A binder for this site on the acyl-coenzyme A thioesterase THEM4, from a Bacillota bacterium, had to satisfy mixed chemistry. A helix presented hydrophobic side chains, which favor burial, while nearby strands and loops presented charges and backbone groups, which are costly to take out of water unless they find new partners. The binder was a nanobody, numbered here sequentially along its chain and not by an antibody scheme. All structures and binding effects below were computed, and none was measured.

Target sequence: MDFIDDGKCFACGPRNPIGLKLKFRMDDKGRAVAVFEPGEEFQGFAGVVHGGIVCALLDEAMAWALILRGKLAVTVTLSARFRRPVRVGSKVTVSGELVKSGSARHVLRSEIRDASGELAAEAEGTFLVVSDVQPREVGHEDRT

Starting nanobody: EVQLVESGGGLVQAGGSLRLSCVASGINIGDGLKAWYRQPPGNERDWVATIFGGSTLYADSVKGRFTVSRDNAKNTLYLQMNSLEPEDTATYYCWDYDHRIWGQGTLVTVSS

The predicted pose of the binder on its target:
């Protein structure tokens, strides 16, 4: 099975019309970091971001820690802990880091911190690397 | 047209140094995630180093010996390789994440 990024990833894809459009950067310790301000379209209860969206943020940050290292991976396990509500309209910082590289599976950790710097949610996941970040042909064919 | 062209490979004795260049056209080398990969003979490509914004990241096998950098005015990505070992023998590729393109590669051979 070929794993192809077509720009429509729910979490980071710029071409997903209903996606989160996360833009990750790399910090000096090699962590993936994004800032996100959730809109009402992502709420569960009024004013509170749906727990599934919180999990998508946590999962994507972990996946990006592997992308920074040239790896595409699938999530095998995701274990999340919700400590405080993530509020609609409030900026949060989402970060992911590689904890342990194994021969088959990699252990990653992620967290969401609210605007005050308090831990709102955190996760640990195991990921199976399925390929390097795959090259494509240069888009010469696109001009014809 | 978007193009990446690697150069600077060659034969070098173990313990030596080499600097690889990757000249970009059709994109700005300073924008987005850029990386170096290498493919040892008969093996899969391995990630070597990433530069993204002002930050760099290295594979454990090259950390402390290799340095990635860029010169935006020359639209060129560099890989400085010091303390080379025979295990560093590979074809080296530069990579642009946003356009998912490689260069054609440059061969580095490290003799013992």
């Amino acid at each position: 099975m070929d794993f192809i990024d077509d720009g429509k990833c729910f979490a980071c894809g710029p071409r997903n019309p209903i996606g989160l459009k996360l833009k990750f950067r790399m910090d000096d310790k090699g962590r993936a970091v994004a800032v996100f301000e959730p809109g009402e379209e992502f709420q569960g209860f009024a004013g509170v971001v749906h727990g599934g969206i919180v999990c998508a943020l946590l999962d994507e940050a972990m996946a990006w820690a592997l992308i920074l290292r040239g790896k595409l991976a699938v999530t095998v396990t995701l274990s999340a802990r919700f400590r405080r509500p993530v509020r609609v309209g409030s900026k949060v910082t989402v970060s992911g880091e590689l904890v342990k590289s194994g021969s088959a599976r990699h252990v990653l950790r992620s967290e969401i911190r609210d605007a005050s710097g308090e831990l709102a949610a955190e996760a640990e996941g195991t990921f199976l690397v399925v390929s390097d970040v795959q090259p494509r042909e240069v888009g010469h064919e696109d001009r014809t | 047209e978007v193009q990446l062209v690697e150069s600077g490979g060659g034969l070098v004795q173990a313990g030596g140094s080499l600097r690889l260049s990757c000249v970009a056209s059709g994109i700005n080398i300073g924008d987005g995630l850029k990386a170096w990969y290498r493919q040892p003979p008969g093996n899969e490509r391995d990630w070597v180093a990433t530069i993204f914004g002002g930050s760099t990241l290295y594979a454990d096998s090259v950390k402390g010996r290799f340095t990635v950098s860029r010169d935006n005015a020359k639209n060129t990505l560099y890989l400085q390789m010091n303390s080379l070992e025979p295990e560093d023998t590979a074809t080296y590729y530069c990579w642009d994440y946003d356009h998912r393109i490689w260069g054609q590669g440059t061969l580095v051979t490290v003799s013992s």

Each variant was compared with its parent sequence, the best design up to that point.

The first variant was Y97V+R100L, both in CDR3. The binder's Tyr97 had rested against target Trp64, Ile67 and Val133, and its Arg100 had formed a salt bridge with target Asp5. The variant was predicted to bind far more weakly than the parent sequence. No reliable bound structure emerged, and lost aromatic packing, lost charge pairing or both could have been responsible.

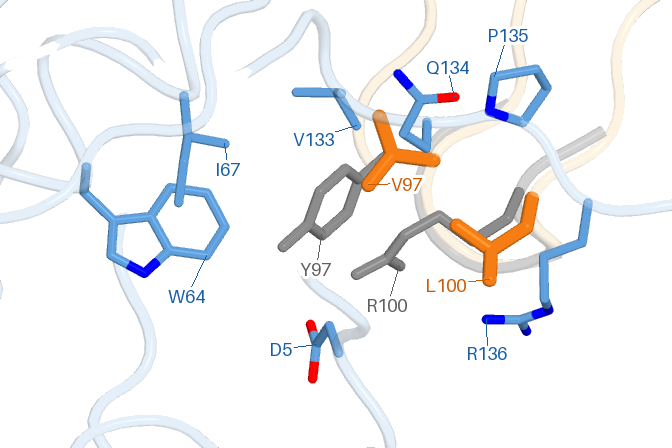
Y97V+R100L overlaid on the parent pose, with old side chains gray, new ones orange and target residues, including Asp5, Trp64, Ile67 and Val133, blue. These views use one predicted model apiece and draw its polar contacts as dashes; the description keeps to bonds found in a majority of the models.

S55Y replaced a CDR2 serine that touched target Met26 and hydrogen-bonded to its backbone. It left the modelled hold on the target much looser. The binder could not be placed with confidence, perhaps because a bulky ring fitted poorly so close to the target's main chain.

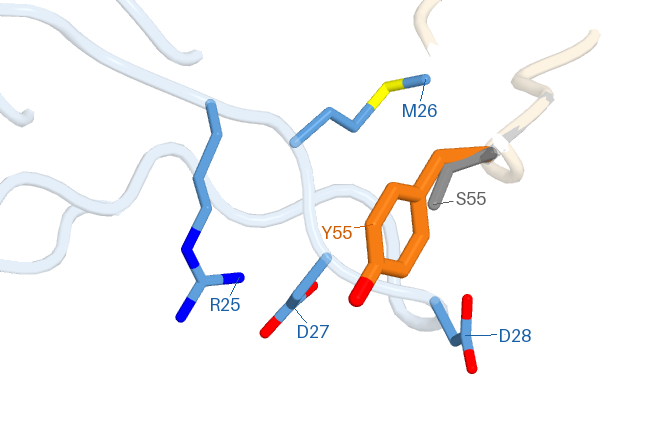
S55Y overlaid on the parent pose, beside target Arg25 to Asp28.

R100I changed only the arginine that paired with target Asp5. The binder ended up with far worse predicted binding. Its position was uncertain, but isoleucine cannot form a salt bridge, which suggested that the charge pair mattered.

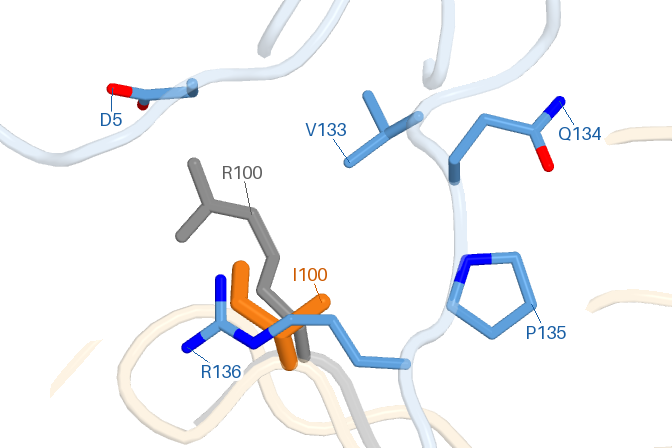
R100I on the parent pose, near target Asp5 and Val133 to Arg136.

In F52Q+D98K, the old Phe52 of CDR2 had lain against target Arg25, Met26 and Leu68, while Asp98 of CDR3 had no lasting contact. This variant was predicted to bind tighter and became the parent sequence. Gln52 still touched Arg25 and hydrogen-bonded to the backbone of target Phe24 and Met26, and the binder's Tyr97 gained a hydrogen bond to target Asp5. Lys98 found no steady partner. An amide satisfying exposed backbone groups was a plausible explanation, although neither substitution was tested alone.

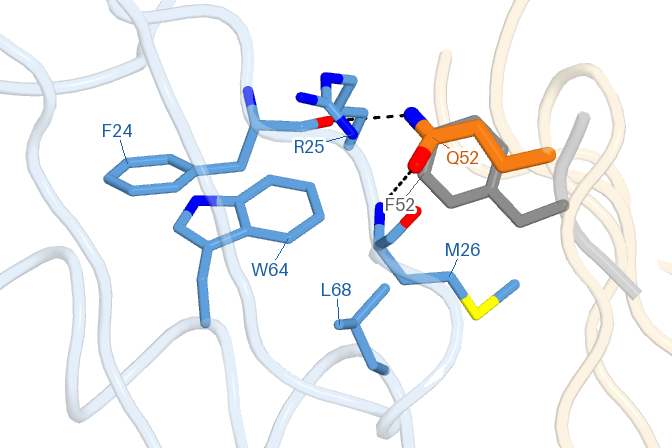
F52Q among target Phe24, Arg25, Met26, Trp64 and Leu68.

L57S altered a CDR2 leucine nestled against target Met26, Leu68 and Arg69. It left the computed grip far looser, with no dependable binding geometry. Serine was probably too small and polar to cover this largely nonpolar patch.

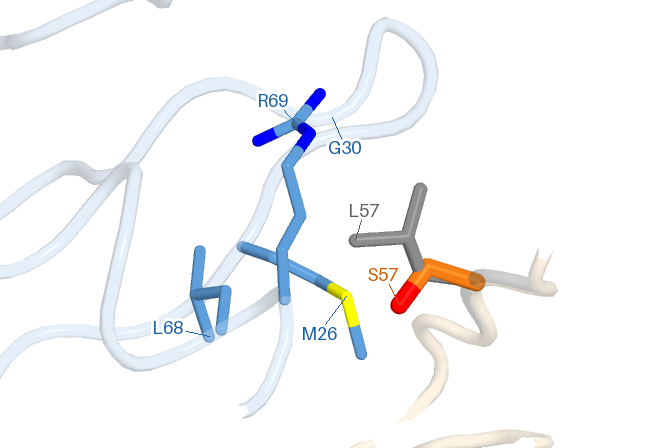
L57S on the parent pose, with target Met26, Gly30, Leu68 and Arg69.

Q52V+Y97F replaced the glutamine bonded to the backbone of target Phe24 and Met26, and the tyrosine that touched target Trp64 and bonded to Asp5. The binder ended up binding much worse in the prediction, and no trustworthy complex was found. Both substitutions removed hydrogen-bonding groups, a likely cost that could not be divided between them.

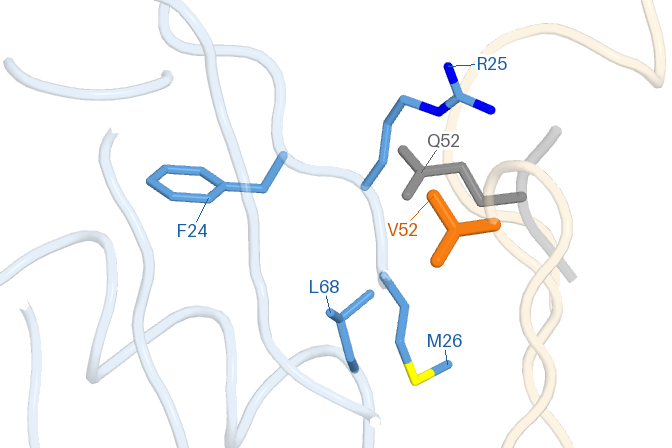
Q52V beside target Phe24, Arg25, Met26 and Leu68.

R100E reversed the charge of the binder's Arg100, which in this parent paired with target Asp5, leaned on Arg136 and shared a backbone hydrogen bond with it. The variant was expected to bind far more weakly. It had no well-defined placement, and repulsion between glutamate and Asp5 was a reasonable inference.

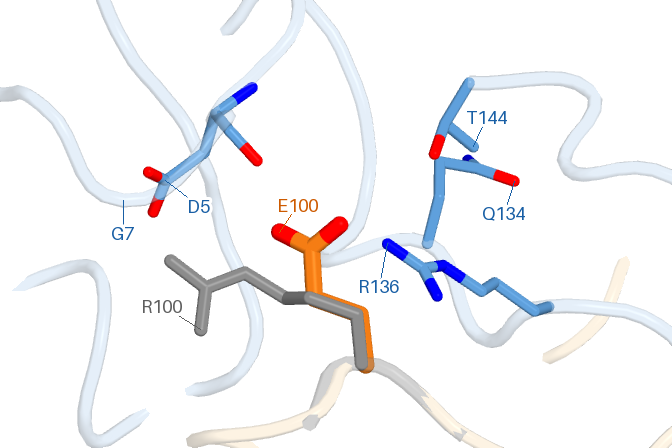
R100E overlaid on the parent pose, near target Asp5, Gln134 and Arg136.

I101D changed a CDR3 isoleucine that only grazed target Arg136. It left the predicted hold about as it was, and the parent sequence was kept. Asp101 made no persistent contact. The binder's Glu1 reached target Arg143, while its Arg45 left target Pro135 and its Tyr97 lost the bond to Asp5. Position 101 seemed peripheral.

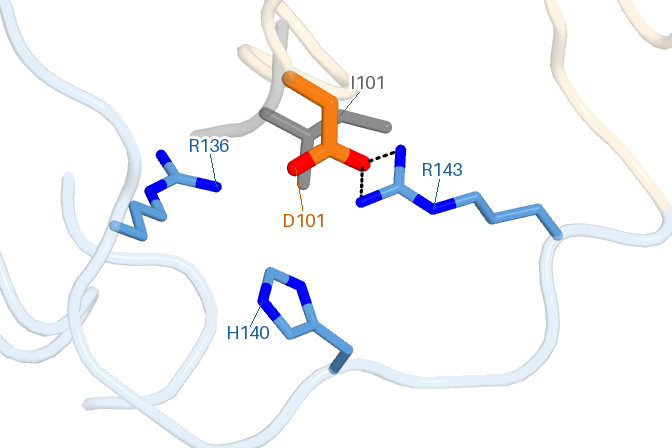
I101D with target Arg136, His140 and Arg143.

R100I was then tried in the parent carrying F52Q+D98K, where the arginine engaged target Asp5 and Arg136. The binder ended up with worse computed binding. Ile100 kept both the packing and the backbone hydrogen bond with Arg136, pointing to the missing salt bridge as the likely cost.

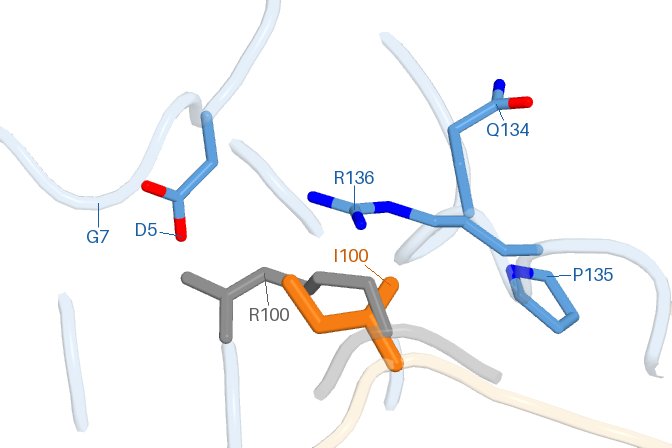
R100I near target Asp5, Gly7 and Gln134 to Arg136.

W95M replaced a CDR3 tryptophan lying against target Val133 and Pro135. The variant was predicted to bind tighter and was carried forward. Met95 only brushed Val133, but the binder's Gln52 gained packing with target Met26, its Trp102 met Gln134, and its Tyr97 hydrogen-bonded to the Ile67 backbone instead of Asp5. Its Ser55 lost packing with Met26. Removing the large ring may have let neighboring residues settle more favorably.

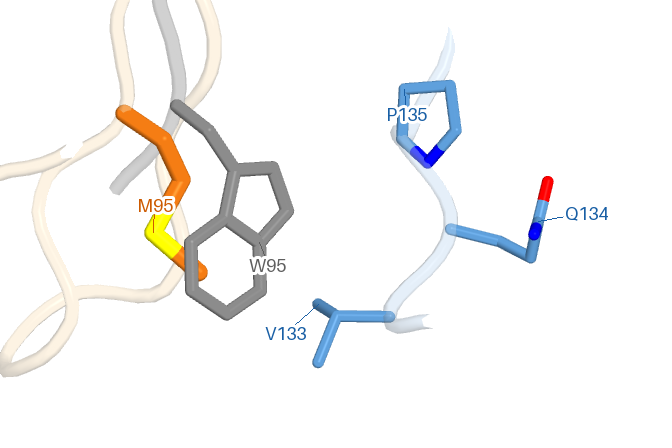
W95M beside target Val133, Gln134 and Pro135.

L33P changed a CDR1 leucine that touched target Leu68. It left the modelled hold tighter and entered the parent sequence. Pro33 contacted both Leu68 and target Arg25. The binder's Arg45 gained a backbone hydrogen bond to target Gln134, its Ser55 met Asp28, and its Tyr97 reached Leu68. Proline's compact ring may have improved the fit or steadied the loop.

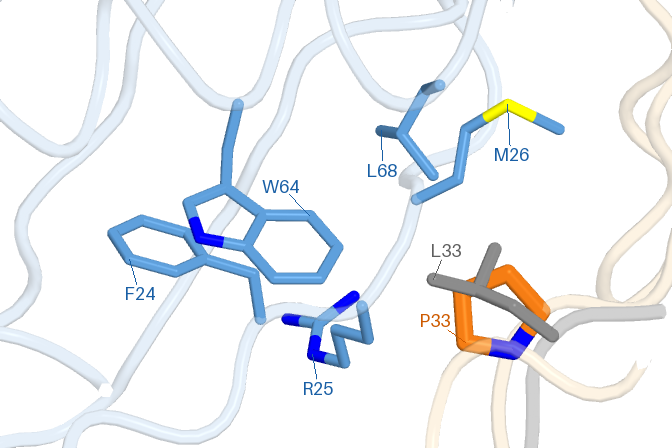
L33P among target Phe24, Arg25, Met26, Trp64 and Leu68.

In Q52F+S55G, the old Gln52 had touched target Arg25 and Met26 and bonded to the Met26 backbone, while Ser55 had touched target Asp28 and bonded to the Asp27 backbone. Predicted binding ended up far worse, with no convincing bound arrangement. Neither new residue offered a side-chain hydrogen bond, which probably weakened the attachment of CDR2, though their separate effects were unknown.

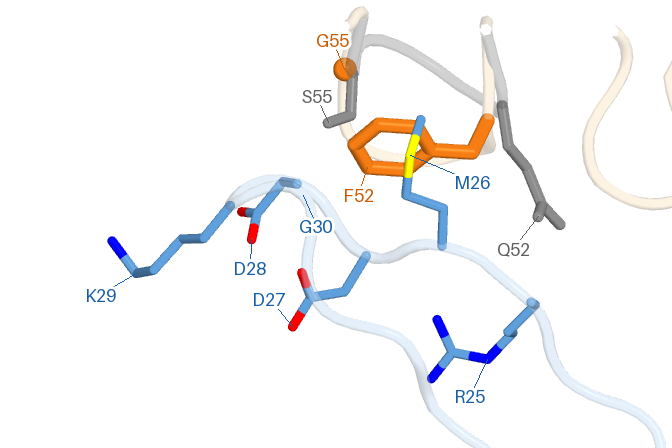
Q52F+S55G on the parent pose, along target Arg25 to Gly30.

Y97Q+R100F replaced the tyrosine that covered target Trp64, Ile67 and Leu68 and bonded to the Ile67 backbone, and the arginine that engaged target Asp5 and Pro14. The variant was computed to bind far more weakly and could not be positioned reliably. It plausibly suffered from losing the ring against the helix, the salt bridge or both.

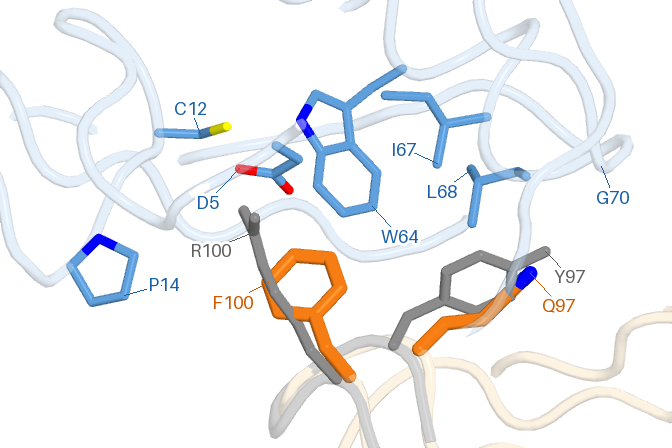
Y97Q+R100F on the parent pose, with target Asp5, Pro14, Trp64, Ile67 and Leu68.

S55Y+Y97W enlarged the serine beside target Asp27 and Asp28 and the tyrosine on the target helix. It left the predicted grip much looser. Tyr55 lay against target Met26, Asp27 and Asp28, and Trp97 against Trp64, Ile67 and Val133, but neither kept its predecessor's hydrogen bond to the backbone. The binder's Pro33 and Thr50 also lost packing with target Arg25 and Met26, respectively. Added bulk apparently did not repay these losses.

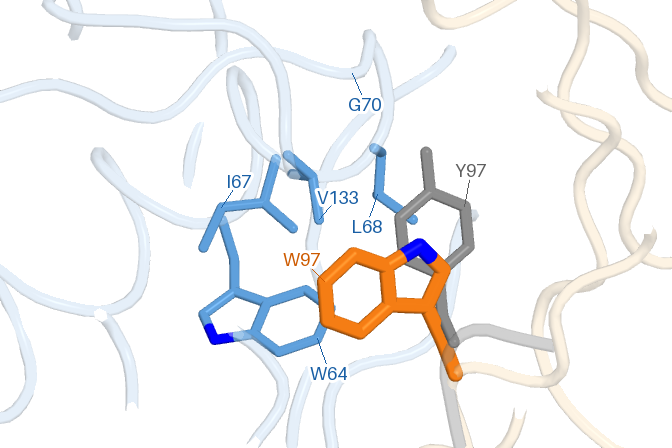
Y97W with target Trp64, Ile67, Leu68, Gly70 and Val133.

L57Q exchanged the leucine against target Met26, Leu68 and Arg69 for a polar residue of similar size. The binder ended up with far worse predicted binding. Gln57 still touched Met26 and Arg69 but not Leu68. Together with L57S, this suggested that the position needed hydrophobic character and not merely length.

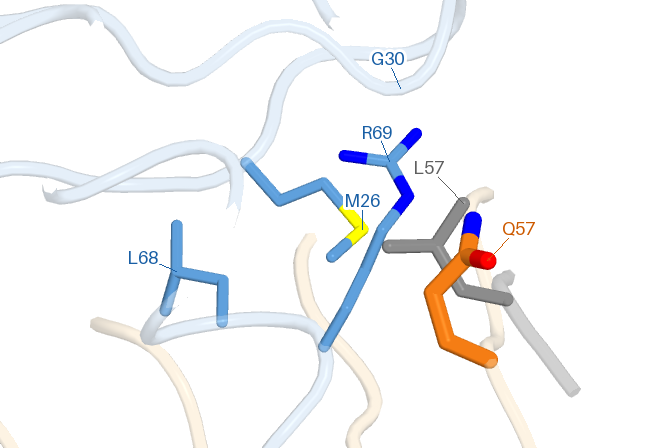
L57Q beside target Met26, Gly30, Leu68 and Arg69.

The best design overall carried L33P+F52Q+W95M+D98K. It was predicted to bind far better than the starting nanobody, with a confidently modelled interface.

Final sequence: EVQLVESGGGLVQAGGSLRLSCVASGINIGDGPKAWYRQPPGNERDWVATIQGGSTLYADSVKGRFTVSRDNAKNTLYLQMNSLEPEDTATYYCMDYKHRIWGQGTLVTVSS

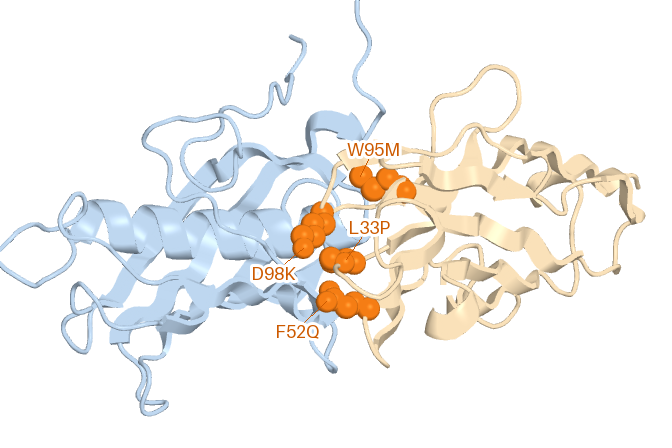
The final complex, with the target pale blue, the binder pale orange and the side chains of L33P+F52Q+W95M+D98K as orange spheres.

The predictions favored a binder that covered the target helix with nonpolar surface and supplied polar partners around it. The binder's Leu57, Tyr97 and compact Pro33 gathered around target Leu68, supported by Thr50, while framework Tyr37, Arg45, Trp47 and Trp102 covered the target from Arg69 to Gly70 and Val133 to Pro135. A glutamine at binder position 52 and a small serine at 55 suited the target's exposed backbone, and arginine at 100 suited its Asp5. Methionine was preferred to tryptophan at binder position 95, and position 101 appeared tolerant. The predictions argued against polar residues at 57, a large ring at 55 and loss of the positive charge at 100. They also disfavored every variant that replaced Gln52 or Tyr97, although those residues were only ever replaced alongside another substitution.